# Editing a nanobody against a LytR/AlgR family response regulator

A glutamate projects from a helix near the end of the target chain, and a nanobody loop curls around it. The target is a LytR/AlgR family response regulator transcription factor from Bacteroidota, possibly just one domain of it. The structures here, and the effect of every edit, are computed rather than measured.

Target sequence: MIRINLNEISYIESLSDYLKIHTSSNPVVIRETISNIEKELPDSKFIRTHRSFIVSLAALESYTNEYLEVKGKAIPISRSYKSSVLEKLEKWSVQ

Starting nanobody: QVQLQESGGGLVQAGGSLRLSCAASGRTFYPLAMGWFRQAPGKEREFVAAISGIGGYTNYADSVKGRFTISRDNAKNTVYLQMNSLKPEDTAVYYCAAKTRGWEPGSFDYWGQGTQVTVSS

Predicted starting complex, target first:
């Protein structure tokens, strides 16, 4: 059983049958579906941007219409997630 | 680290207009949520307007709705506040502000030096 502090997660990547959980230290690989891990993550701290990606909002550096930037990486926003992701980020930023 | 510089303040008659500008510079610039705040003598600083990083959403204080418009030009790294139908109670130092982390409400981290707006009757 692997314990991961949610505050250490930068983004989660789905790779075939596994998830690669990128952290402030070494990445962690687990056998799990991205949909299942999404259900366990707080909505206020994490956002699903793609069938293959979940991003920590605390690690978010910037975003555009196409990408979130996290740890110098461009994490894509897929077409099906674009409306919900941008609405959340844009609305929240002006409150 | 972001540096913000306001300009466009001045003296204007009631009913008049001014346009404030805020130029952002510093590290790799990316679209940040930006806002305008103001502080009159003896009063606490108050929210005026905010615009999202891409510019799809705006928010205004009730006291300025319909008179003030916030906008941005991301190619120029500049945010504007168009102030129309100015009233003496709009007299204040106006501050530009930016959010650089935490996409939570009210978390503006960087502030400009301020520009004075004085509205005479």
């Amino acid at each position: 059983m692997i314990r991961i502090n949610l505050n250490e997660i930068s983004y989660i990547e789905s790779l075939s049958d596994y998830l690669k959980i990128h952290t402030s230290s070494n990445p962690v690989v687990i056998r799990e579906t991205i949909s299942n891990i999404e259900k366990e993550l707080p909505d206020s701290k994490f956002i699903r941007t793609h069938r293959s990606f979940i991003v920590s909002l605390a690690a978010l550096e910037s975003y555009t219409n196409e990408y979130l930037e996290v740890k110098g990486k461009a994490i894509p926003i897929s077409r099906s997630y674009k409306s919900s992701v941008l609405e959340k980020l844009e609305k929240w930023s002006v409150q | 680290q972001v540096q913000l510089q306001e300009s466009g303040g001045g003296l204007v008659q009631a009913g008049g207009s001014l346009r404030l500008s805020c130029a952002a510079s510093g590290r790799t610039f990316y679209p940040l949520a930006m806002g305008w705040f103001r502080q009159a003598p003896g009063k606490e600083r108050e929210f005026v307007a905010a615009i999202s990083g891409i510019g799809g959403y705006t928010n205004y204080a009730d006291s300025v709705k319909g008179r003030f418009t916030i906008s941005r030009d991301n190619a120029k790294n500049t945010v504007y506040l168009q102030m129309n139908s100015l009233k003496p109670e709009d007299t204040a130092v106006y501050y530009c502000a930016a959010k650089t982390r935490g996409w939570e409400p009210g978390s503006f981290d960087y502030w400009g030096q301020g520009t004075q707006v004085t509205v005479s009757s």

Numbering runs sequentially along each chain, without an antibody scheme. The glutamate is the target's E90, which accepts hydrogen bonds from the binder's CDR2 loop. The binder's CDR3 lies against the target's W92, S93 and Q95. Each step edits the running best, initially this starting design.

## Step 1: Y30R/Y57Q/T58M/G106L

In the binder, Y30 (CDR1) grazes the target's E61 and S62. Y57 (CDR2) rests on target E90 and K91, T58 brushes V94, and G106 (CDR3) bonds backbone to backbone with Q95. Is the variant predicted to bind more strongly or more weakly than the running best?

Neither: it is about on par, and is set aside. Q57 keeps the tyrosine's partners and L106 adds packing on target Q95, but M58 loses touch and binder K99 loses its bond to target S93. Gains and losses may cancel.

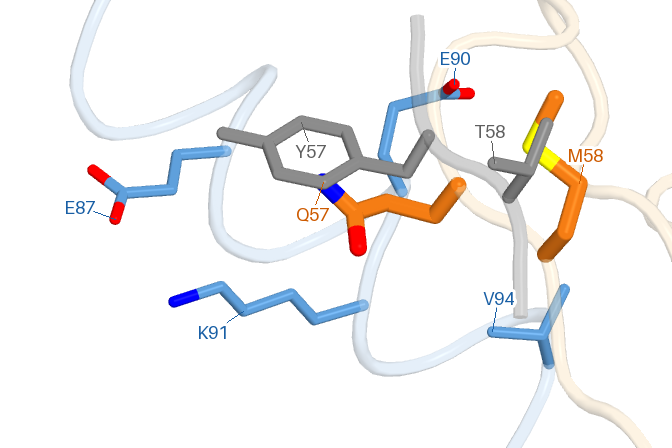
Y57Q and T58M near target E87, E90, K91 and V94, with old side chains gray, new ones orange and target residues blue. Here and below, any dashes link polar atoms that lie close in one sampled model; only those that persist from model to model count as bonds in the text.

## Step 2: G56S/Y57R

The binder's G56 bonds to target E90 through its backbone, and Y57 lies on E90 and K91. Which should bind more strongly, the variant or the running best?

They look equivalent in the prediction, so the starting design stays. S56 adds a side-chain bond to target E90, and R57 also reaches V94. Another bond to a well-supplied glutamate may be worth little.

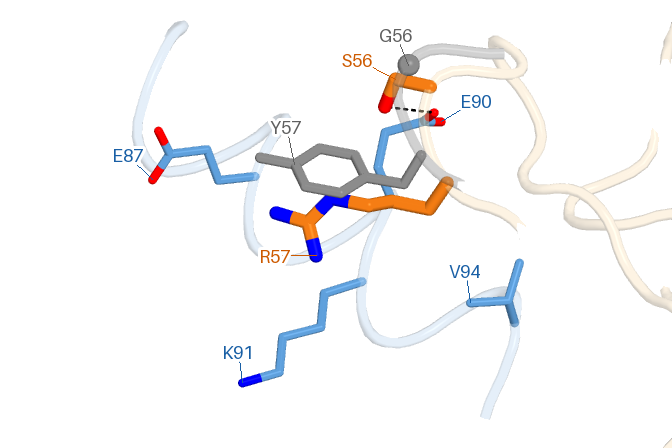
G56S and Y57R beside target E87, E90, K91 and V94.

## Step 3: S52T/G53W/G55L/W103Y

The binder's S52, G53 and G55 all hydrogen-bond to target E90, while W103 in CDR3 leans on target W92. Do these edits compromise predicted binding?

No, they improve it, and all are carried forward. The pose shifts. T52 keeps its bond and adds packing on target V94, L55 covers L86, E87 and E90, and W53 only grazes E90. Y103 packs on target L57, L60 and W92 and bonds to L57 and S93, while binder R101 gains a salt bridge with target E61. Burying more nonpolar surface plausibly helps, though no single edit can take the credit.

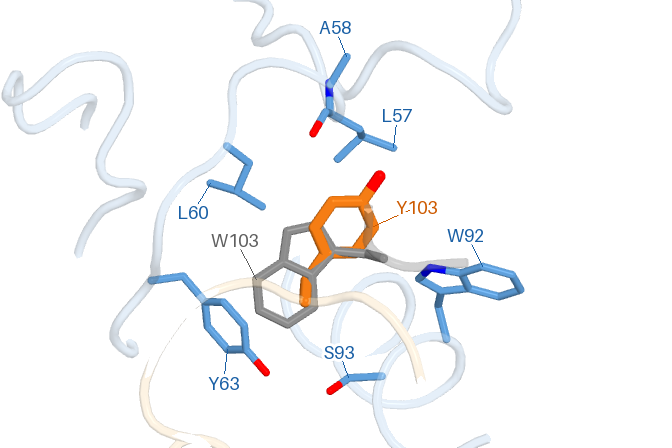
W103Y among target L57, A58, L60, Y63, W92 and S93.

## Step 4: T52N

The binder's T52 bonds to target E90 and packs against V94. How would binding shift with asparagine here?

It is predicted to weaken sharply, with no reliable pose, so threonine stays. Asparagine can donate hydrogen bonds too, but its longer, flat amide probably fits poorly where a compact hydroxyl meets the glutamate.

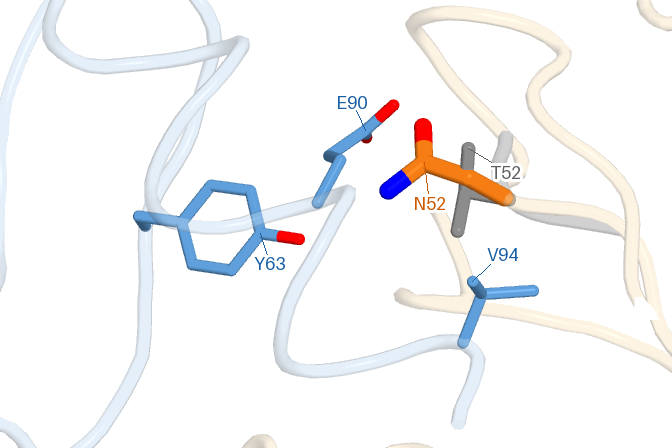
T52N laid onto the earlier pose, near target Y63, E90 and V94.

## Step 5: I54V/L55F/K99R/Y103V

The binder's I54 packs on target Y63, T64, N65 and L86, and L55 on L86, E87 and E90. Binder K99 bonds to target S93, and Y103 lies against L57, L60 and W92. Is this variant expected to be stronger or weaker?

Weaker in the prediction, and it is dropped. F55 keeps the leucine's contacts, but V54 retains only its backbone bond to target E90, R99 hardly reaches S93, and V103 packs on S62 instead. Lost packing from the valines is a possible cause.

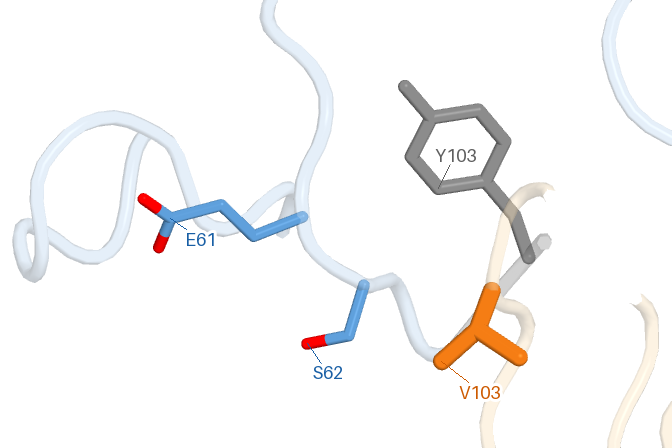
Y103V near target E61 and S62, with the old binder laid onto the new pose.

## Step 6: L32P/T52S

The binder's L32, in CDR1, rests on target Y63, and T52 meets E90 and V94. How does the variant rank against the running best?

Their predicted binding is much the same, so nothing is carried forward. P32 still touches target Y63. S52 keeps the bond to E90 but lets go of V94, which binder A50 now covers. A small hydroxyl seems to be what position 52 needs, with the methyl optional.

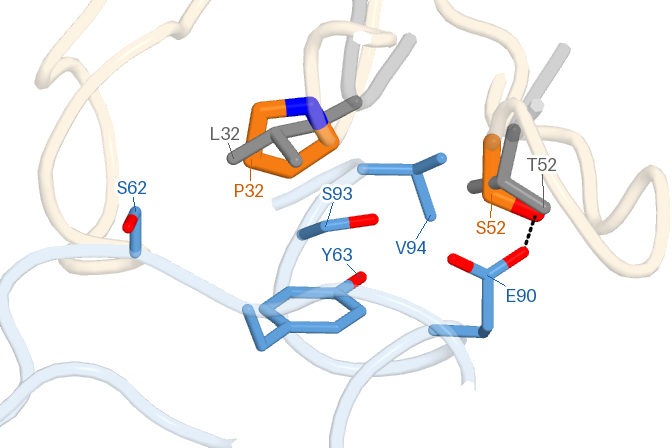
L32P and T52S with target S62, Y63, E90, S93 and V94.

## Step 7: W53H/K99N

The binder's W53 just brushes target E90, while K99 bonds to both the backbone and side chain of S93. Does this pair compromise predicted binding?

Yes, severely: no dependable pose emerges, and the pair is discarded. Asparagine may be too short to reach target S93, though losing the tryptophan's bulk could also unsettle CDR2.

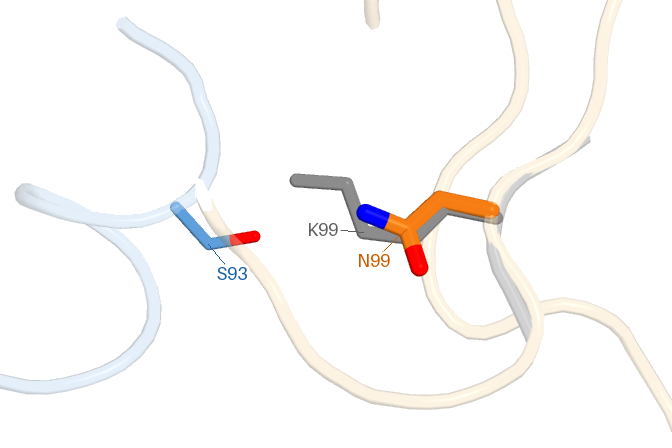
K99N laid onto the earlier pose, beside target S93.

## Step 8: Y30M/A50S/I54V/Y57N

The binder's Y30 grazes target Y63 and T64, and A50 grazes V94. Binder I54 spans target Y63 to N65 and L86, while Y57 covers E87, E90, K91 and V94. How would predicted binding respond?

It would likely weaken, so the running best stands. In a shifted pose, M30 reaches target N65 and L86, but S50 has no steady contact, V54 leaves the Y63 patch and N57 scarcely meets E90. The smaller CDR2 side chains may cover the site less well.

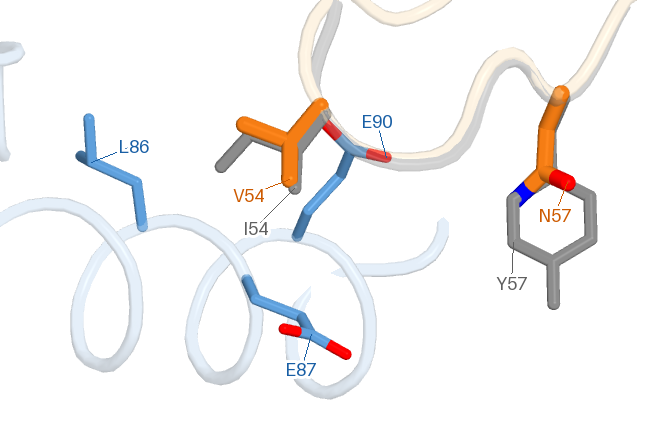
I54V and Y57N near target L86, E87 and E90, with the old binder laid onto the new pose.

## Step 9: L55Y/R101K

The binder's L55 lies on target L86, E87 and E90, and R101 forms salt bridges with E61 and E69. Should the variant be stronger or weaker?

Far weaker, by prediction, with no trustworthy pose, and it is rejected. Tyrosine may crowd the helix, and lysine, though still positive, lacks arginine's broad group for bridging carboxylates. This step cannot separate the two effects.

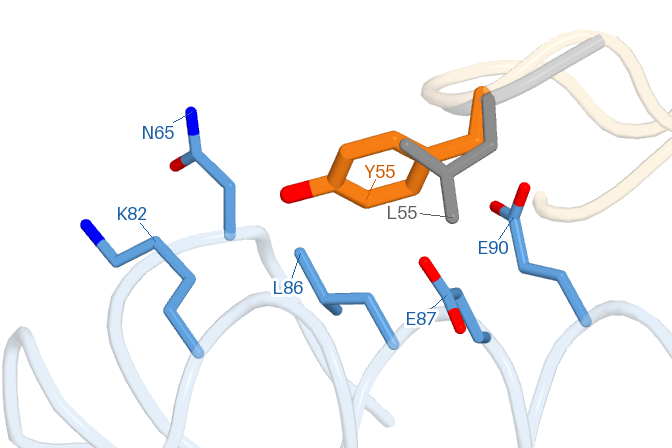
L55Y laid onto the earlier pose, near target N65, K82, L86, E87 and E90.

## Step 10: L32P/T52S/K99R/Y103E

The binder's L32 touches target Y63, T52 and K99 bond to E90 and S93 respectively, and Y103 packs on L57, L60 and W92. Which design should bind more strongly?

Neither is predicted to lead, so the running best remains. E103 only grazes target A58, and binder R101 loses its salt bridges. However, S52 still bonds to target E90, P32 to S93, and R99 to the backbone of S93 and Q95. The new bonds may offset the losses, so tyrosine at 103 is apparently replaceable in this company.

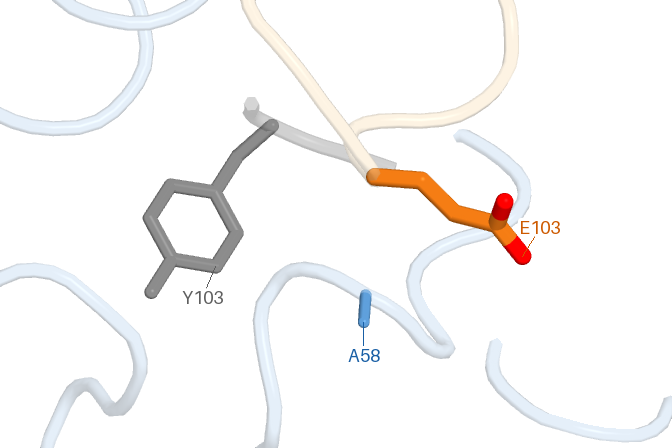
Y103E beside target A58, with the old binder laid onto the new pose.

## Step 11: L55Y

Here the binder's L55, resting on target L86, E87 and E90, changes alone. Does tyrosine compromise predicted binding?

Yes, and leucine is kept. Y55 preserves those contacts and adds a bond to the backbone of target S83, but binder I54 comes away from target Y63, T64 and N65. The ring seems to displace its neighbor. The loss is milder than in step 9, suggesting that R101K contributed there.

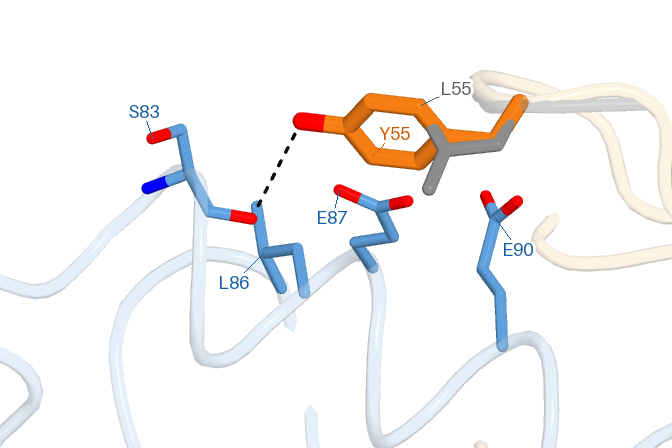
L55Y with target S83, L86, E87 and E90, the old binder laid onto the new pose.

## Step 12: G56E/G106I

The binder's G56 and G106 make only glancing contact with target E90 and Q95 respectively. What would these edits do to binding?

It is predicted to fall steeply, with no credible pose, and both glycines stay. Such light contacts explain little. Serine and leucine were tolerated here in earlier backgrounds, so a negative charge near target E90, or a branched residue straining CDR3, is a plausible cause.

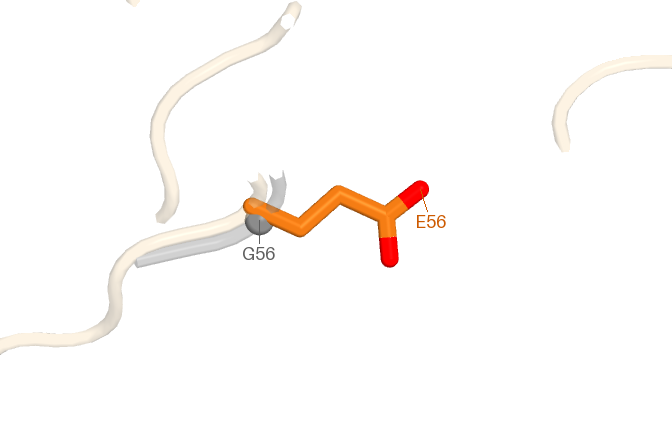
G56E laid onto the earlier pose, with no target residue close enough to draw.

## Step 13: Y30P/R101N/Y103R/P105L

The binder's Y30 brushes target Y63 and T64, and R101 pairs with E61 and E69. Binder Y103 and P105 both pack on target W92. Is the variant expected to be stronger or weaker?

Much weaker in the prediction, without a convincing pose, so it is dropped. Asparagine cannot form salt bridges, and moving prolines in and out may reshape both loops. The blame cannot be assigned to one edit.

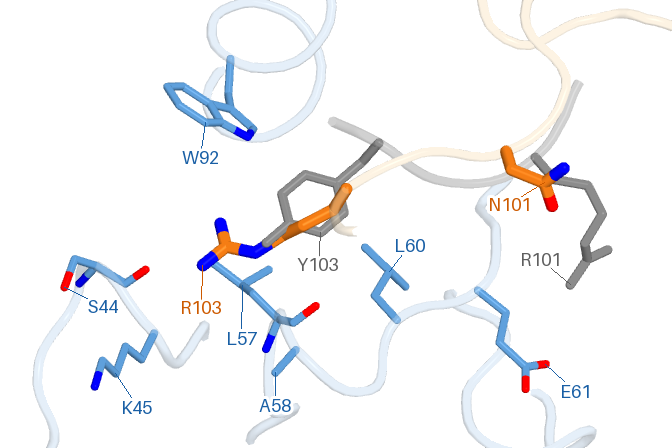
R101N and Y103R laid onto the earlier pose, near target L57, A58, L60, E61 and W92.

## Step 14: K99R

The binder's K99 bonds to the backbone and side chain of target S93. Which ranks higher, lysine or arginine?

Arginine appears to bind more strongly in the prediction, and it joins the running best. R99 keeps the backbone bond and packs on target S93, as binder P105 now does too. Its flat guanidinium may fit this helix end more snugly. Companion edits probably masked the benefit in steps 5 and 10.

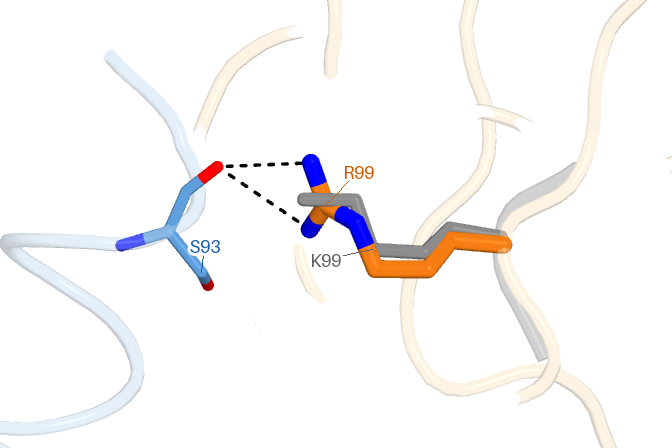
K99R beside target S93.

## Step 15: F29G/F108Y

Neither the binder's F29, in CDR1, nor its F108, in CDR3, touches the target steadily. Does changing them compromise predicted binding?

No, it improves, and both edits are kept. G29 merely grazes target S62 to T64, and Y108 still has no steady contact, but the pose shifts. Binder Y30 now packs on target Y63 and bonds with it backbone to backbone, while L32 moves onto target L60 and Y103 leaves it. Glycine may let CDR1 settle against the strand, although an indirect effect of Y108 is possible.

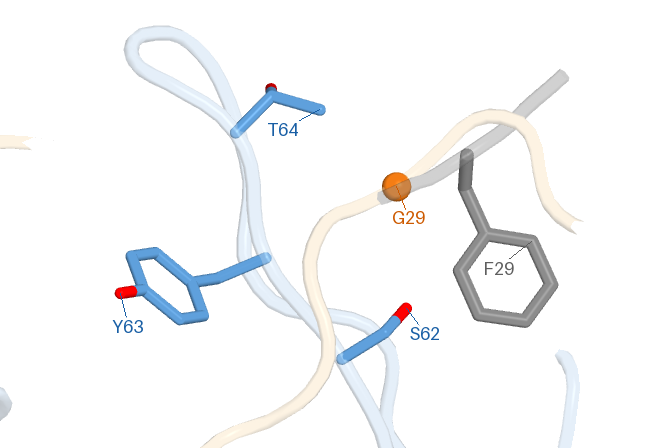
F29G near target S62, Y63 and T64, with the old binder laid onto the new pose.

## Step 16: I54D/G106Y

The binder's I54 packs on target Y63, N65 and L86 and bonds to E90 through its backbone, while G106 skims Q95. How would binding shift?

It is expected to weaken greatly, with no reliable pose, so neither edit stays. Aspartate would put a negative charge on a largely nonpolar patch beside target E90. Tyrosine at 106 may add strain of its own.

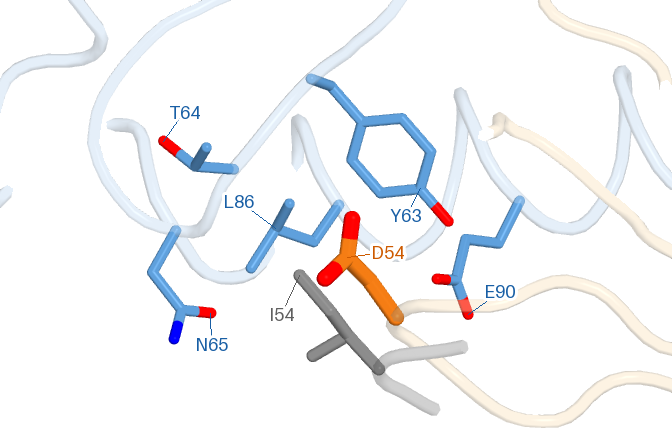
I54D laid onto the earlier pose, among target Y63, T64, N65, L86 and E90.

## Step 17: R27N/Y30F/L32F/G102D

The binder's R27 bonds to target S62 and forms a salt bridge with E69, and Y30 pairs with Y63. Binder L32 nestles among target L60, E61, S62 and W92, and G102 bonds backbone to backbone with L60. Is the variant predicted to be stronger or weaker?

Far weaker: the prediction finds no dependable pose, and the edits are discarded. Removing a positive charge and adding a negative one probably suits this acidic strand region poorly, and F32 may be too bulky.

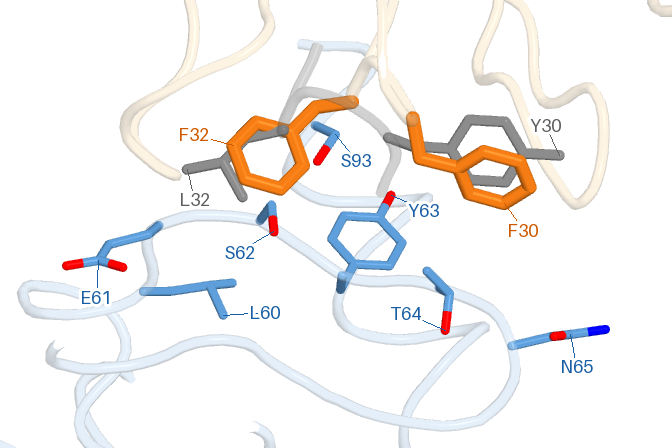
Y30F and L32F near target L60 to N65 and S93.

## Step 18: I54P

The binder's I54 rests on target Y63, N65 and L86, with its backbone bonded to E90. How does proline rank against it?

The running best is predicted to bind far more strongly, and is retained. P54 barely reaches target L86 and E90, the pose shifts, and binder Y30 loses target Y63. Proline has no backbone NH to offer the glutamate and less reach than isoleucine, so it probably costs both bonding and packing.

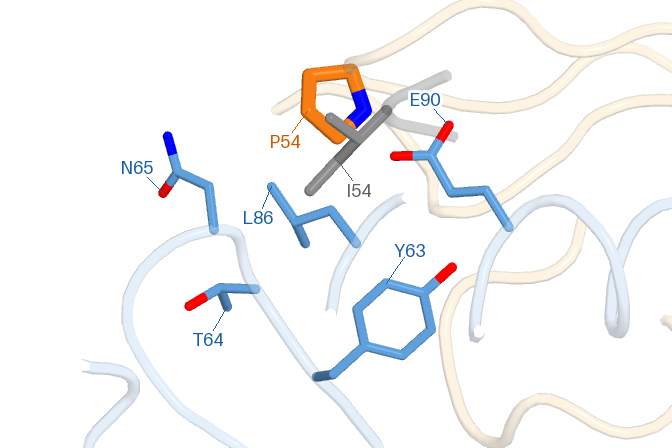
I54P among target Y63, T64, N65, L86 and E90.

## What this target wants from a binder

The overall best design, from step 15, carries F29G/S52T/G53W/G55L/K99R/W103Y/F108Y. Its modelled interface is confident, and it is predicted to bind far more strongly than the starting nanobody.

Final sequence: QVQLQESGGGLVQAGGSLRLSCAASGRTGYPLAMGWFRQAPGKEREFVAAITWILGYTNYADSVKGRFTISRDNAKNTVYLQMNSLKPEDTAVYYCAARTRGYEPGSYDYWGQGTQVTVSS

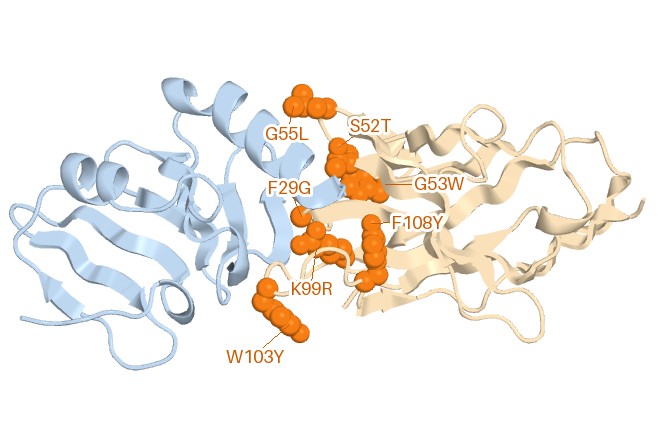
The final complex, with the target pale blue, the binder pale orange and side chains that differ from the start as orange spheres.

The predictions favor a CDR2 that surrounds the target's E90 with hydrogen-bond donors: a small hydroxyl at binder position 52 and the backbone of 53 to 56. Around these, they favor isoleucine at 54 against target Y63 and L86, leucine at 55 on the helix, and a long or aromatic side chain at 57.

In CDR3, they favor arginine at 99 against target W92 and S93, with binder G102 and Y103 making backbone bonds to target L60 and A58. In CDR1, the favored arrangement has Y30 and L32 along the target's L60 to Y63 stretch and R27 paired with E69. It appears with F29G/F108Y, so residues outside the contact surface deserve attention too.

The clearest things to avoid are asparagine at 52, proline at 54 and tyrosine at 55, each predicted to weaken binding on its own. Combined edits also argue, less directly, against valine at 54, acidic side chains near the target's E90, and removing the binder's long positive side chains at 27, 99 or 101.